User: My target is the pEK499-p136 HEPN domain-containing protein from the Parcubacteria group, possibly just one domain of it.

Target sequence: MDKDNFFIKSQIESNIRGIVQLINTGVFGADVLRVFREPVFVSIALKLNDLLQKFDRLGHRIVFNEDISVSDVDITELTRRVRNAICHLDSHENILDEESQIKFVFNIMVGKVPNAIVIDGKSYGAEYEDDVAFFYGEYRIYLKRHIIRLIQESKEIYKKLYNRELHL

Starting minibinder, 81 residues: GDDDDDDDDDIKEKIEKLLEKIATLFMKLTRKGADSPEFQQIEDKIIKVIFKLKNGDDDKEEILKELKEILKKLKELEKKN

Folding the sequences together gives this model.
Amino acid sequence: MDKDNFFIKSQIESNIRGIVQLINTGVFGADVLRVFREPVFVSIALKLNDLLQKFDRLGHRIVFNEDISVSDVDITELTRRVRNAICHLDSHENILDEESQIKFVFNIMVGKVPNAIVIDGKSYGAEYEDDVAFFYGEYRIYLKRHIIRLIQESKEIYKKLYNRELHL
Amino acid sequence: GDDDDDDDDDIKEKIEKLLEKIATLFMKLTRKGADSPEFQQIEDKIIKVIFKLKNGDDDKEEILKELKEILKKLKELEKKN
């Protein structure tokens, strides 16, 4: 993968800008336009996965693993699994059991909501009063601790790759 | 205009129904991997209309026109699927 390919660079820029614009809609707040919460998150997740996979292929994998709900998974792999759950890429083979159906259910938790989801006897919840948690089954991704952090790290990688700031 | 045939509550209800249709179809196309320039332009229009609705800055008739156009374009893209 060539970092100086016009399409690769344009796709990186478009993904970062698009995710920021989607976050800035504020639909994850208390009241406004709740019907768009899942569509906006889905768009963010797909853009994030494309972005992180490109960074990985360019030798700049983002690897942090704080606050990840599944064992031995960094943020890049978590994002890939969330994207796959959204698109049902691995799930049509598992449609025959209830655990597989839970993986396709979107949940959003604003603030601290402990033990809100139970899957196979394991409890999941939103652990931070100052954050928003998005769930697709067992896969939890945080707005502040994961998505916003990913945007900051992505801007740093962009600067390393292209020797200039990405202005948004 | 004929005010007896025109009701602000009817316009609000139409807007709410269009938002639900747009959200559903937008999510359907996004989950299928839509990423064309045409789809991105529609996404930008959706983002802009969300800001208009949050801020309350525009009249409801203008917003209704924008939502109808967004839904029309989403339906056109859906025909490719």

What is the site like?

Advisor: Every structure and binding outcome here comes from computation rather than measurement. The site is mostly helical, with a hydrophobic patch formed by target L33, V35, F36, P39 and V42, alongside polar T25, S43 and K47. Binder helices 1 and 2 cover it, gathering several side chains around target F36.

User: Binder L19 in helix 1 and I46 in helix 2 both rest on target F36. Does L19M with I46N hurt or help?

Advisor: It hurts predicted binding. M19 adds target L33 and V35, but N46 only grazes F36. A polar amide probably covers that ring poorly, though either edit could be responsible.

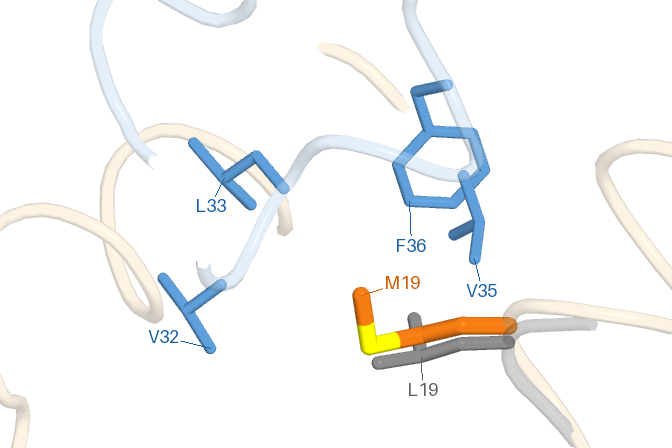
L19M is shown with the old side chain gray, the new one orange, and target V32, L33, V35 and F36 blue. Each close-up shows one of several predicted models, with close polar atoms joined by dashes; the description keeps to bonds found in a majority of the models.

User: Binder A23 in helix 1 touches target V35 and F36, and I47 in helix 2 touches target L22 and T25. Is the A23V, I47L candidate better than the start?

Advisor: No, it is predicted to be far poorer. V23 adds target P39, L47 shifts to target Q21, and binder E43 loses its bonds to target S43 and K47. The altered shapes may disturb how the helices sit.

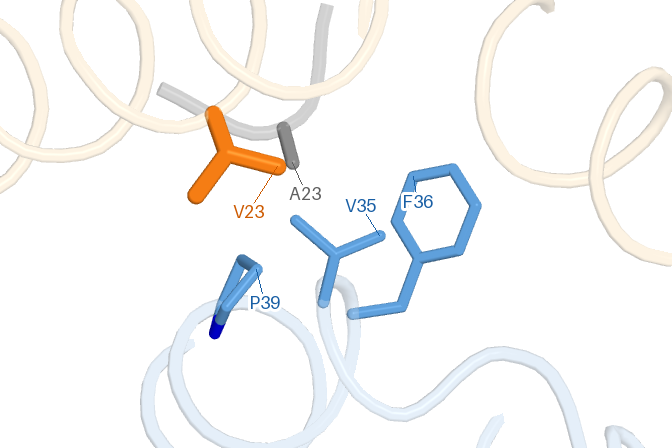
A23V is shown with target V35, F36 and P39.

User: Binder F26 in helix 1 meets target P39, and I50 in helix 2 meets target T25, V27, L33 and F36. Should F26Y with I50L be avoided?

Advisor: No, the pair boosts predicted binding, and both edits carry forward into the best design so far. Y26 touches target F36 as well as P39, while L50 keeps target T25 and F36. The added aromatic packing may help, but neither edit is isolated.

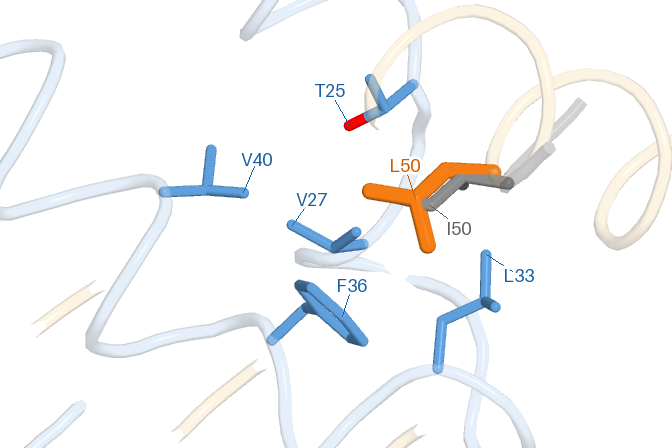
I50L is shown with target T25, V27, L33, F36 and V40.

User: Binder R31 in helix 1 now forms a salt bridge with target E38, touches I86 and L89, and hydrogen-bonds to Y136. Binder D44 in helix 2 grazes target Q21. Do R31M and D44Q make a better or worse binder?

Advisor: Neither; predicted binding stays comparable, so they are not kept. M31 retains only target I86, while Q44 hydrogen-bonds to target Q21. Gains may offset losses.

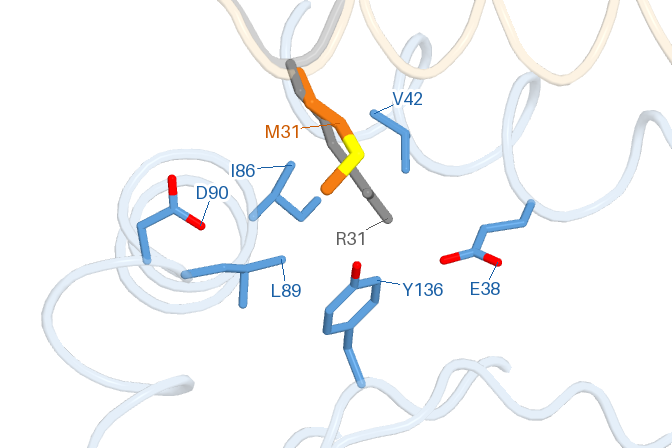
R31M is shown with target E38, I86, L89 and Y136.

User: Binder A23 sits against target V35 and F36, and R31 reaches target E38, I86, L89 and Y136. Does A23F with R31N hurt or help?

Advisor: It hurts predicted binding greatly. No reliable bound arrangement emerges, so contacts cannot explain why. A phenyl ring may simply be too large for the alanine's space.

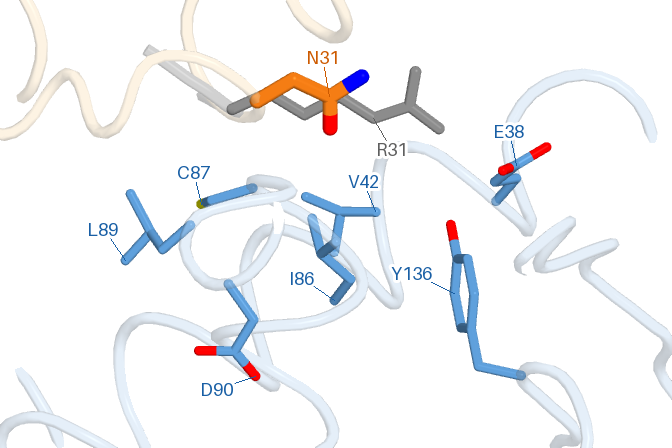
R31N is shown with target E38, I86, L89 and Y136.

User: Binder Y26 lies on target F36 and P39, and I46 shares that F36. Does the Y26K, I46V candidate beat the best design so far?

Advisor: No, it is a much poorer binder in the predictions. K26 hydrogen-bonds to target S43 and the P39 backbone, and V46 still touches target F36. Those bonds probably cannot replace an aromatic ring's packing.

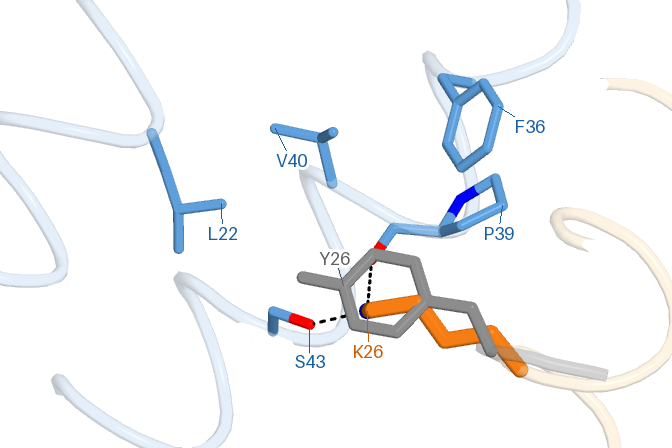
Y26K is shown with target F36, P39 and S43.

User: In binder helix 2, Q40 brushes target K47 and I46 contacts target F36. Should Q40R with I46K be avoided?

Advisor: Yes, computed binding drops sharply. R40 finds no steady partner. K46 keeps target F36 and hydrogen-bonds to S43 and the P39 backbone, but binder Y26, T30 and R31 each lose some packing. Burying a charge beside the hydrophobic patch is a likely cost.

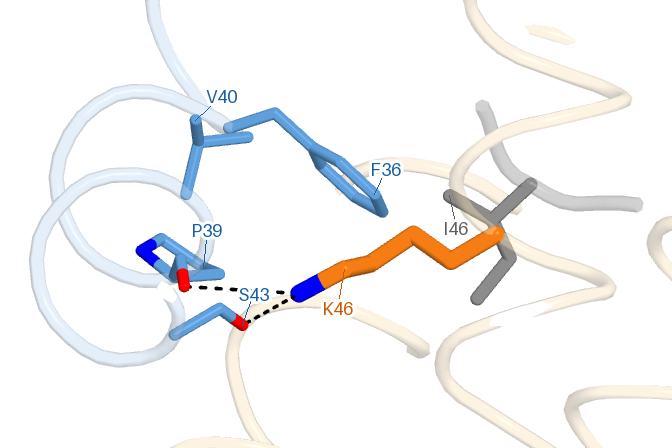
I46K is shown with target F36, P39, V40 and S43.

User: Binder A23 touches target V35 and F36, while Y26 covers target F36 and P39. Do A23I and Y26L make a better or worse binder?

Advisor: A far worse one, by prediction, with no dependable placement on the target. Crowding at position 23 and losing the ring at 26 are both plausible causes.

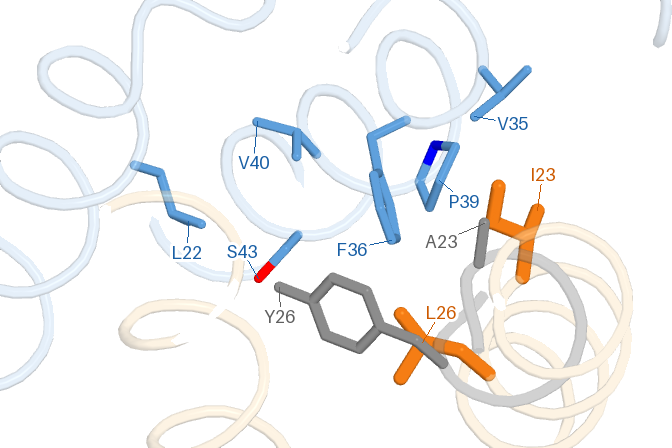
A23I and Y26L are shown with target V35, F36 and P39.

User: Binder Y26 contacts target F36 and P39, and L50 contacts target T25 and F36. Does Y26F with L50G hurt or help?

Advisor: It hurts badly in the predictions, leaving the bound geometry uncertain. The starting design accommodates F26, so suspicion falls on glycine, which removes the side chain and tends to destabilize helices.

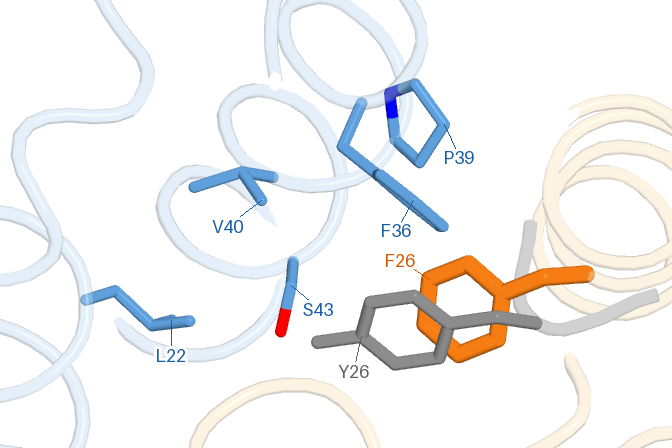
Y26F is shown with target F36, P39 and S43.

User: In binder helix 1, E20 skims target V35 and T30 sits against target V42 and S43. Is the E20L, T30Y candidate a better binder?

Advisor: No, it is expected to be far poorer. There is no trustworthy complex to inspect, but tyrosine may be too bulky for the threonine's place.

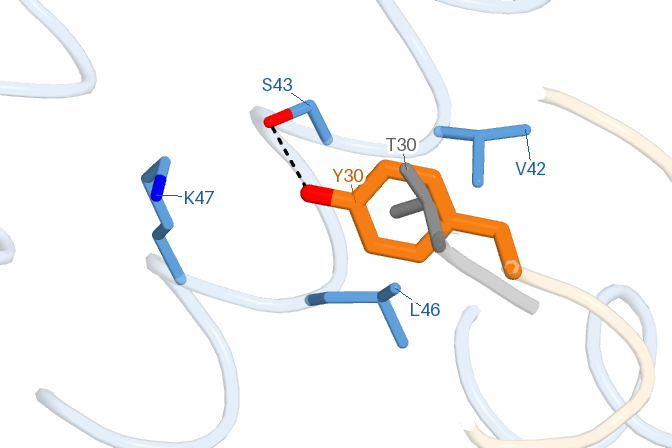
T30Y is shown with target V42, S43, L46 and K47.

User: Binder A23 meets target V35 and F36, while F51 in helix 2 hardly reaches target N24. Should A23V with F51N be avoided?

Advisor: Not necessarily; the pair is predicted to be neutral and is not kept. V23 adds target P39, and N51 grazes target N24 and T25. Valine seems tolerable here, which casts suspicion on I47L in the earlier pairing, although the surrounding sequence differs.

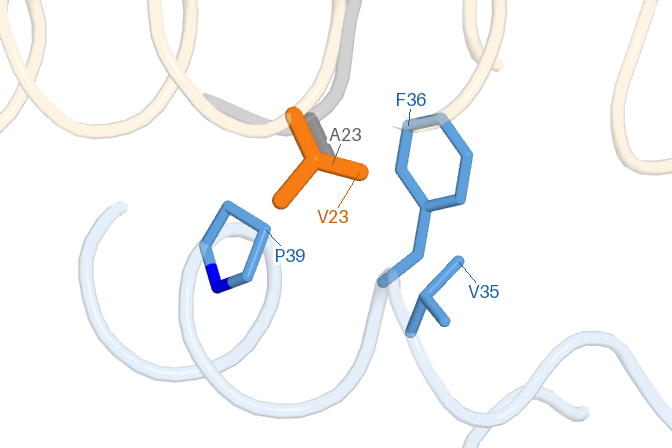
A23V is shown with target V35, F36 and P39.

User: Binder I47 lies against target Q21, L22 and T25, and F51 brushes target N24. Do I47E and F51Y make a better or worse binder?

Advisor: A much worse one, as modelled. E47 still touches target L22 and T25, Y51 remains peripheral, and binder K54 loses its hydrogen bond to the target N24 backbone. The likely problem is a carboxylate pressed against the target's leucine.

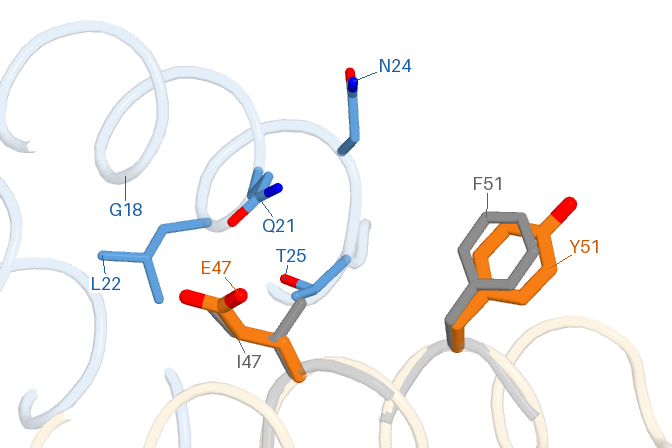
I47E and F51Y are shown with target Q21, L22, N24 and T25.

User: Binder I46 touches target F36, and L50 touches target T25 and F36. Does I46L with L50M hurt or help?

Advisor: Neither, by prediction, so the best design so far stands. L46 keeps target F36 and M50 adds target L33 and V40, while binder Y26 loses its F36 contact. These hydrophobic swaps seem to redistribute packing without improving it.

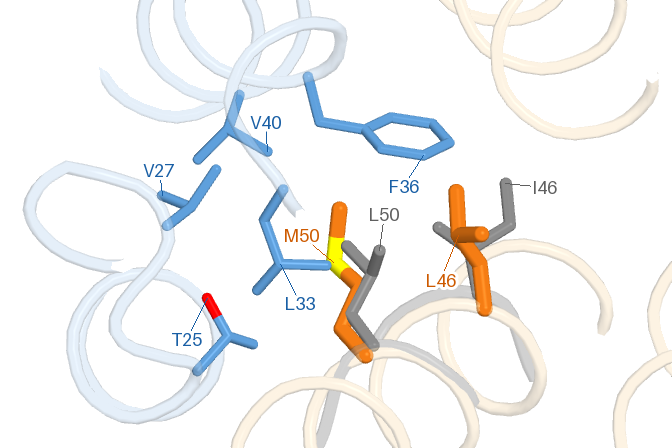
L50M and I46L are shown with target T25, L33, F36 and V40.

User: Binder I22 in helix 1 rests on target F36, and L50 on target T25 and F36. Is the I22V, L50V candidate a better binder?

Advisor: No, its predicted binding is poorer. Both valines keep those partners, and V50 adds target L33, though binder K54 loses its bond to target N24. The contacts explain little; shorter side chains may pack less snugly.

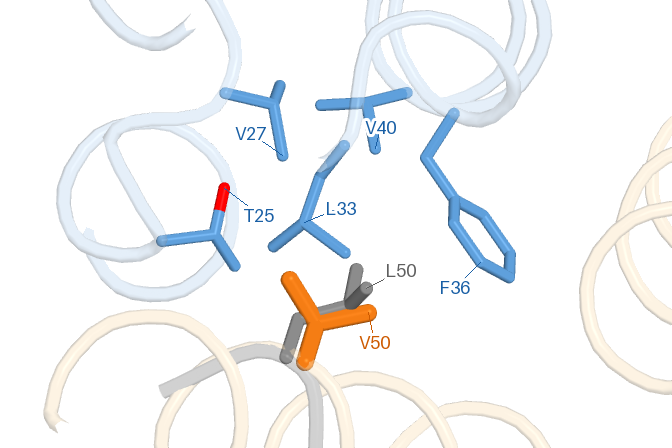
L50V is shown with target T25, L33 and F36.

User: Binder R31 pairs with target E38 and reaches I86, L89 and Y136. Binder E43 in helix 2 bonds to target S43 and K47. Should R31E with E43D be avoided?

Advisor: Yes, predicted binding drops. D43 preserves the hydrogen bond and salt bridge, whereas E31 touches only target H88. Charge reversal near acidic target E38 is the likelier cause, though it is not isolated.

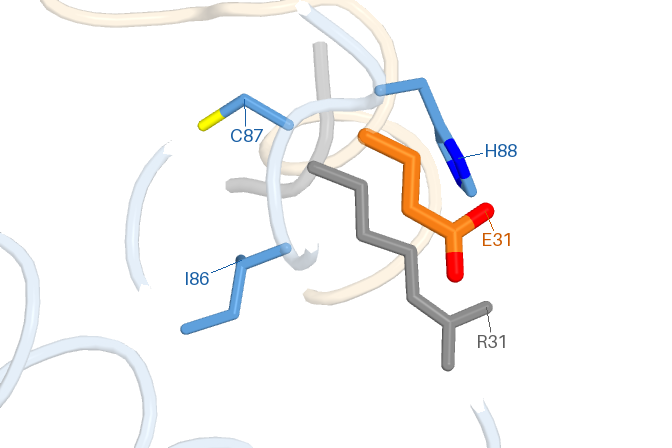
R31E is shown with target I86, C87 and H88, with the old binder laid onto the new pose.

User: In binder helix 2, L53 touches target L33, while K54 contacts target G26 and hydrogen-bonds to the N24 backbone. Do L53I and K54E make a better or worse binder?

Advisor: Neither; computed binding is comparable, and the edits are not kept. I53 retains target L33, and E54 lies against target T25 and G26 without the hydrogen bond. This edge of the interface appears tolerant.

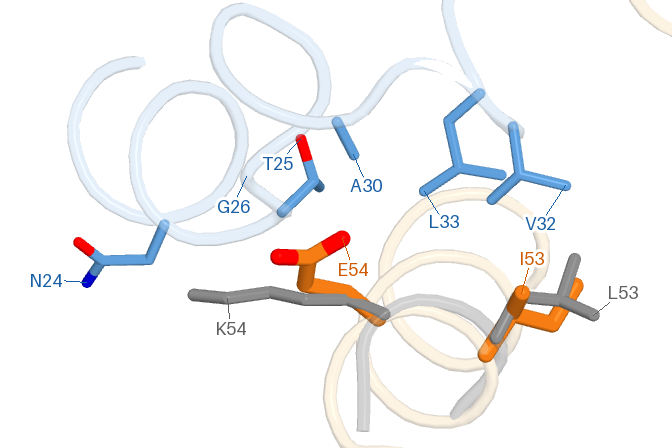
K54E and L53I are shown with target N24, T25, G26 and L33.

User: Binder M27 in helix 1 contacts target E38, P39 and V42, and F51 skims target N24. Does M27L with F51T hurt or help?

Advisor: It helps predicted binding, and both edits carry forward. L27 keeps the same partners, T51 grazes target T25, and binder Q40 gains a hydrogen bond to target K47. Leucine may fill the space with less flexibility, and threonine replaces a little-used ring, but their effects cannot be separated.

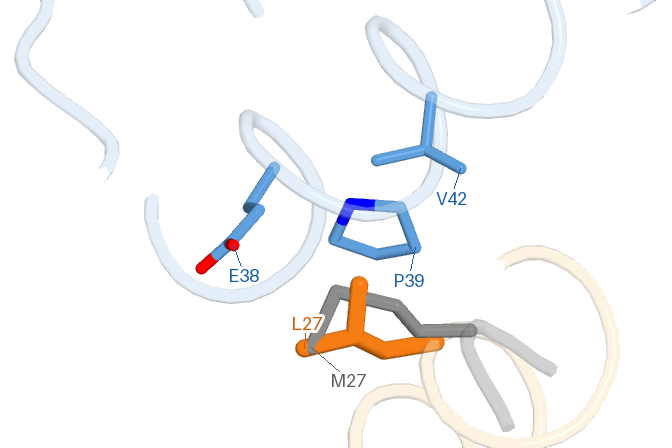
M27L is shown with target E38, P39 and V42.

User: Which design is best overall?

Advisor: The one carrying F26Y, M27L, I50L and F51T. It is predicted to bind better than the start, with a confidently modelled interface.

Final sequence: GDDDDDDDDDIKEKIEKLLEKIATLYLKLTRKGADSPEFQQIEDKIIKVLTKLKNGDDDKEEILKELKEILKKLKELEKKN

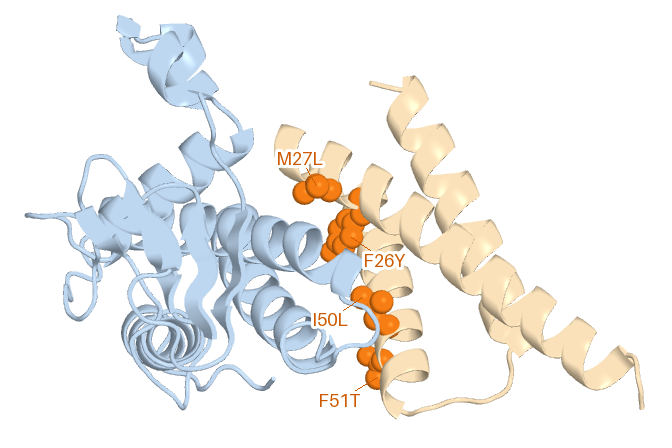
The whole final complex is shown with the target pale blue, the binder pale orange, and side chains that differ from the start as orange spheres.

User: What does this target want from a binder?

Advisor: The predictions favor hydrophobic cover for target F36, supplied by binder L19, I22, A23, Y26, I46 and L50, with a small residue at 23 and an aromatic one at 26. Binder L27 and compact T30 extend that cover over target P39 and V42, while I47 covers target L22 and T25.

Around this core, they favor an acid at binder 43 for target S43 and K47, and retain R31, which finally bonds to target H88 and the I86 backbone. Binder positions 51, 53 and 54 look more forgiving.

They disfavor bulk at binder 23 or 30, polar or charged residues at 46 and 47, losing the ring at 26, shrinking 50, and an acid at 31. Because the edits come in pairs, each of these single-position preferences remains an inference.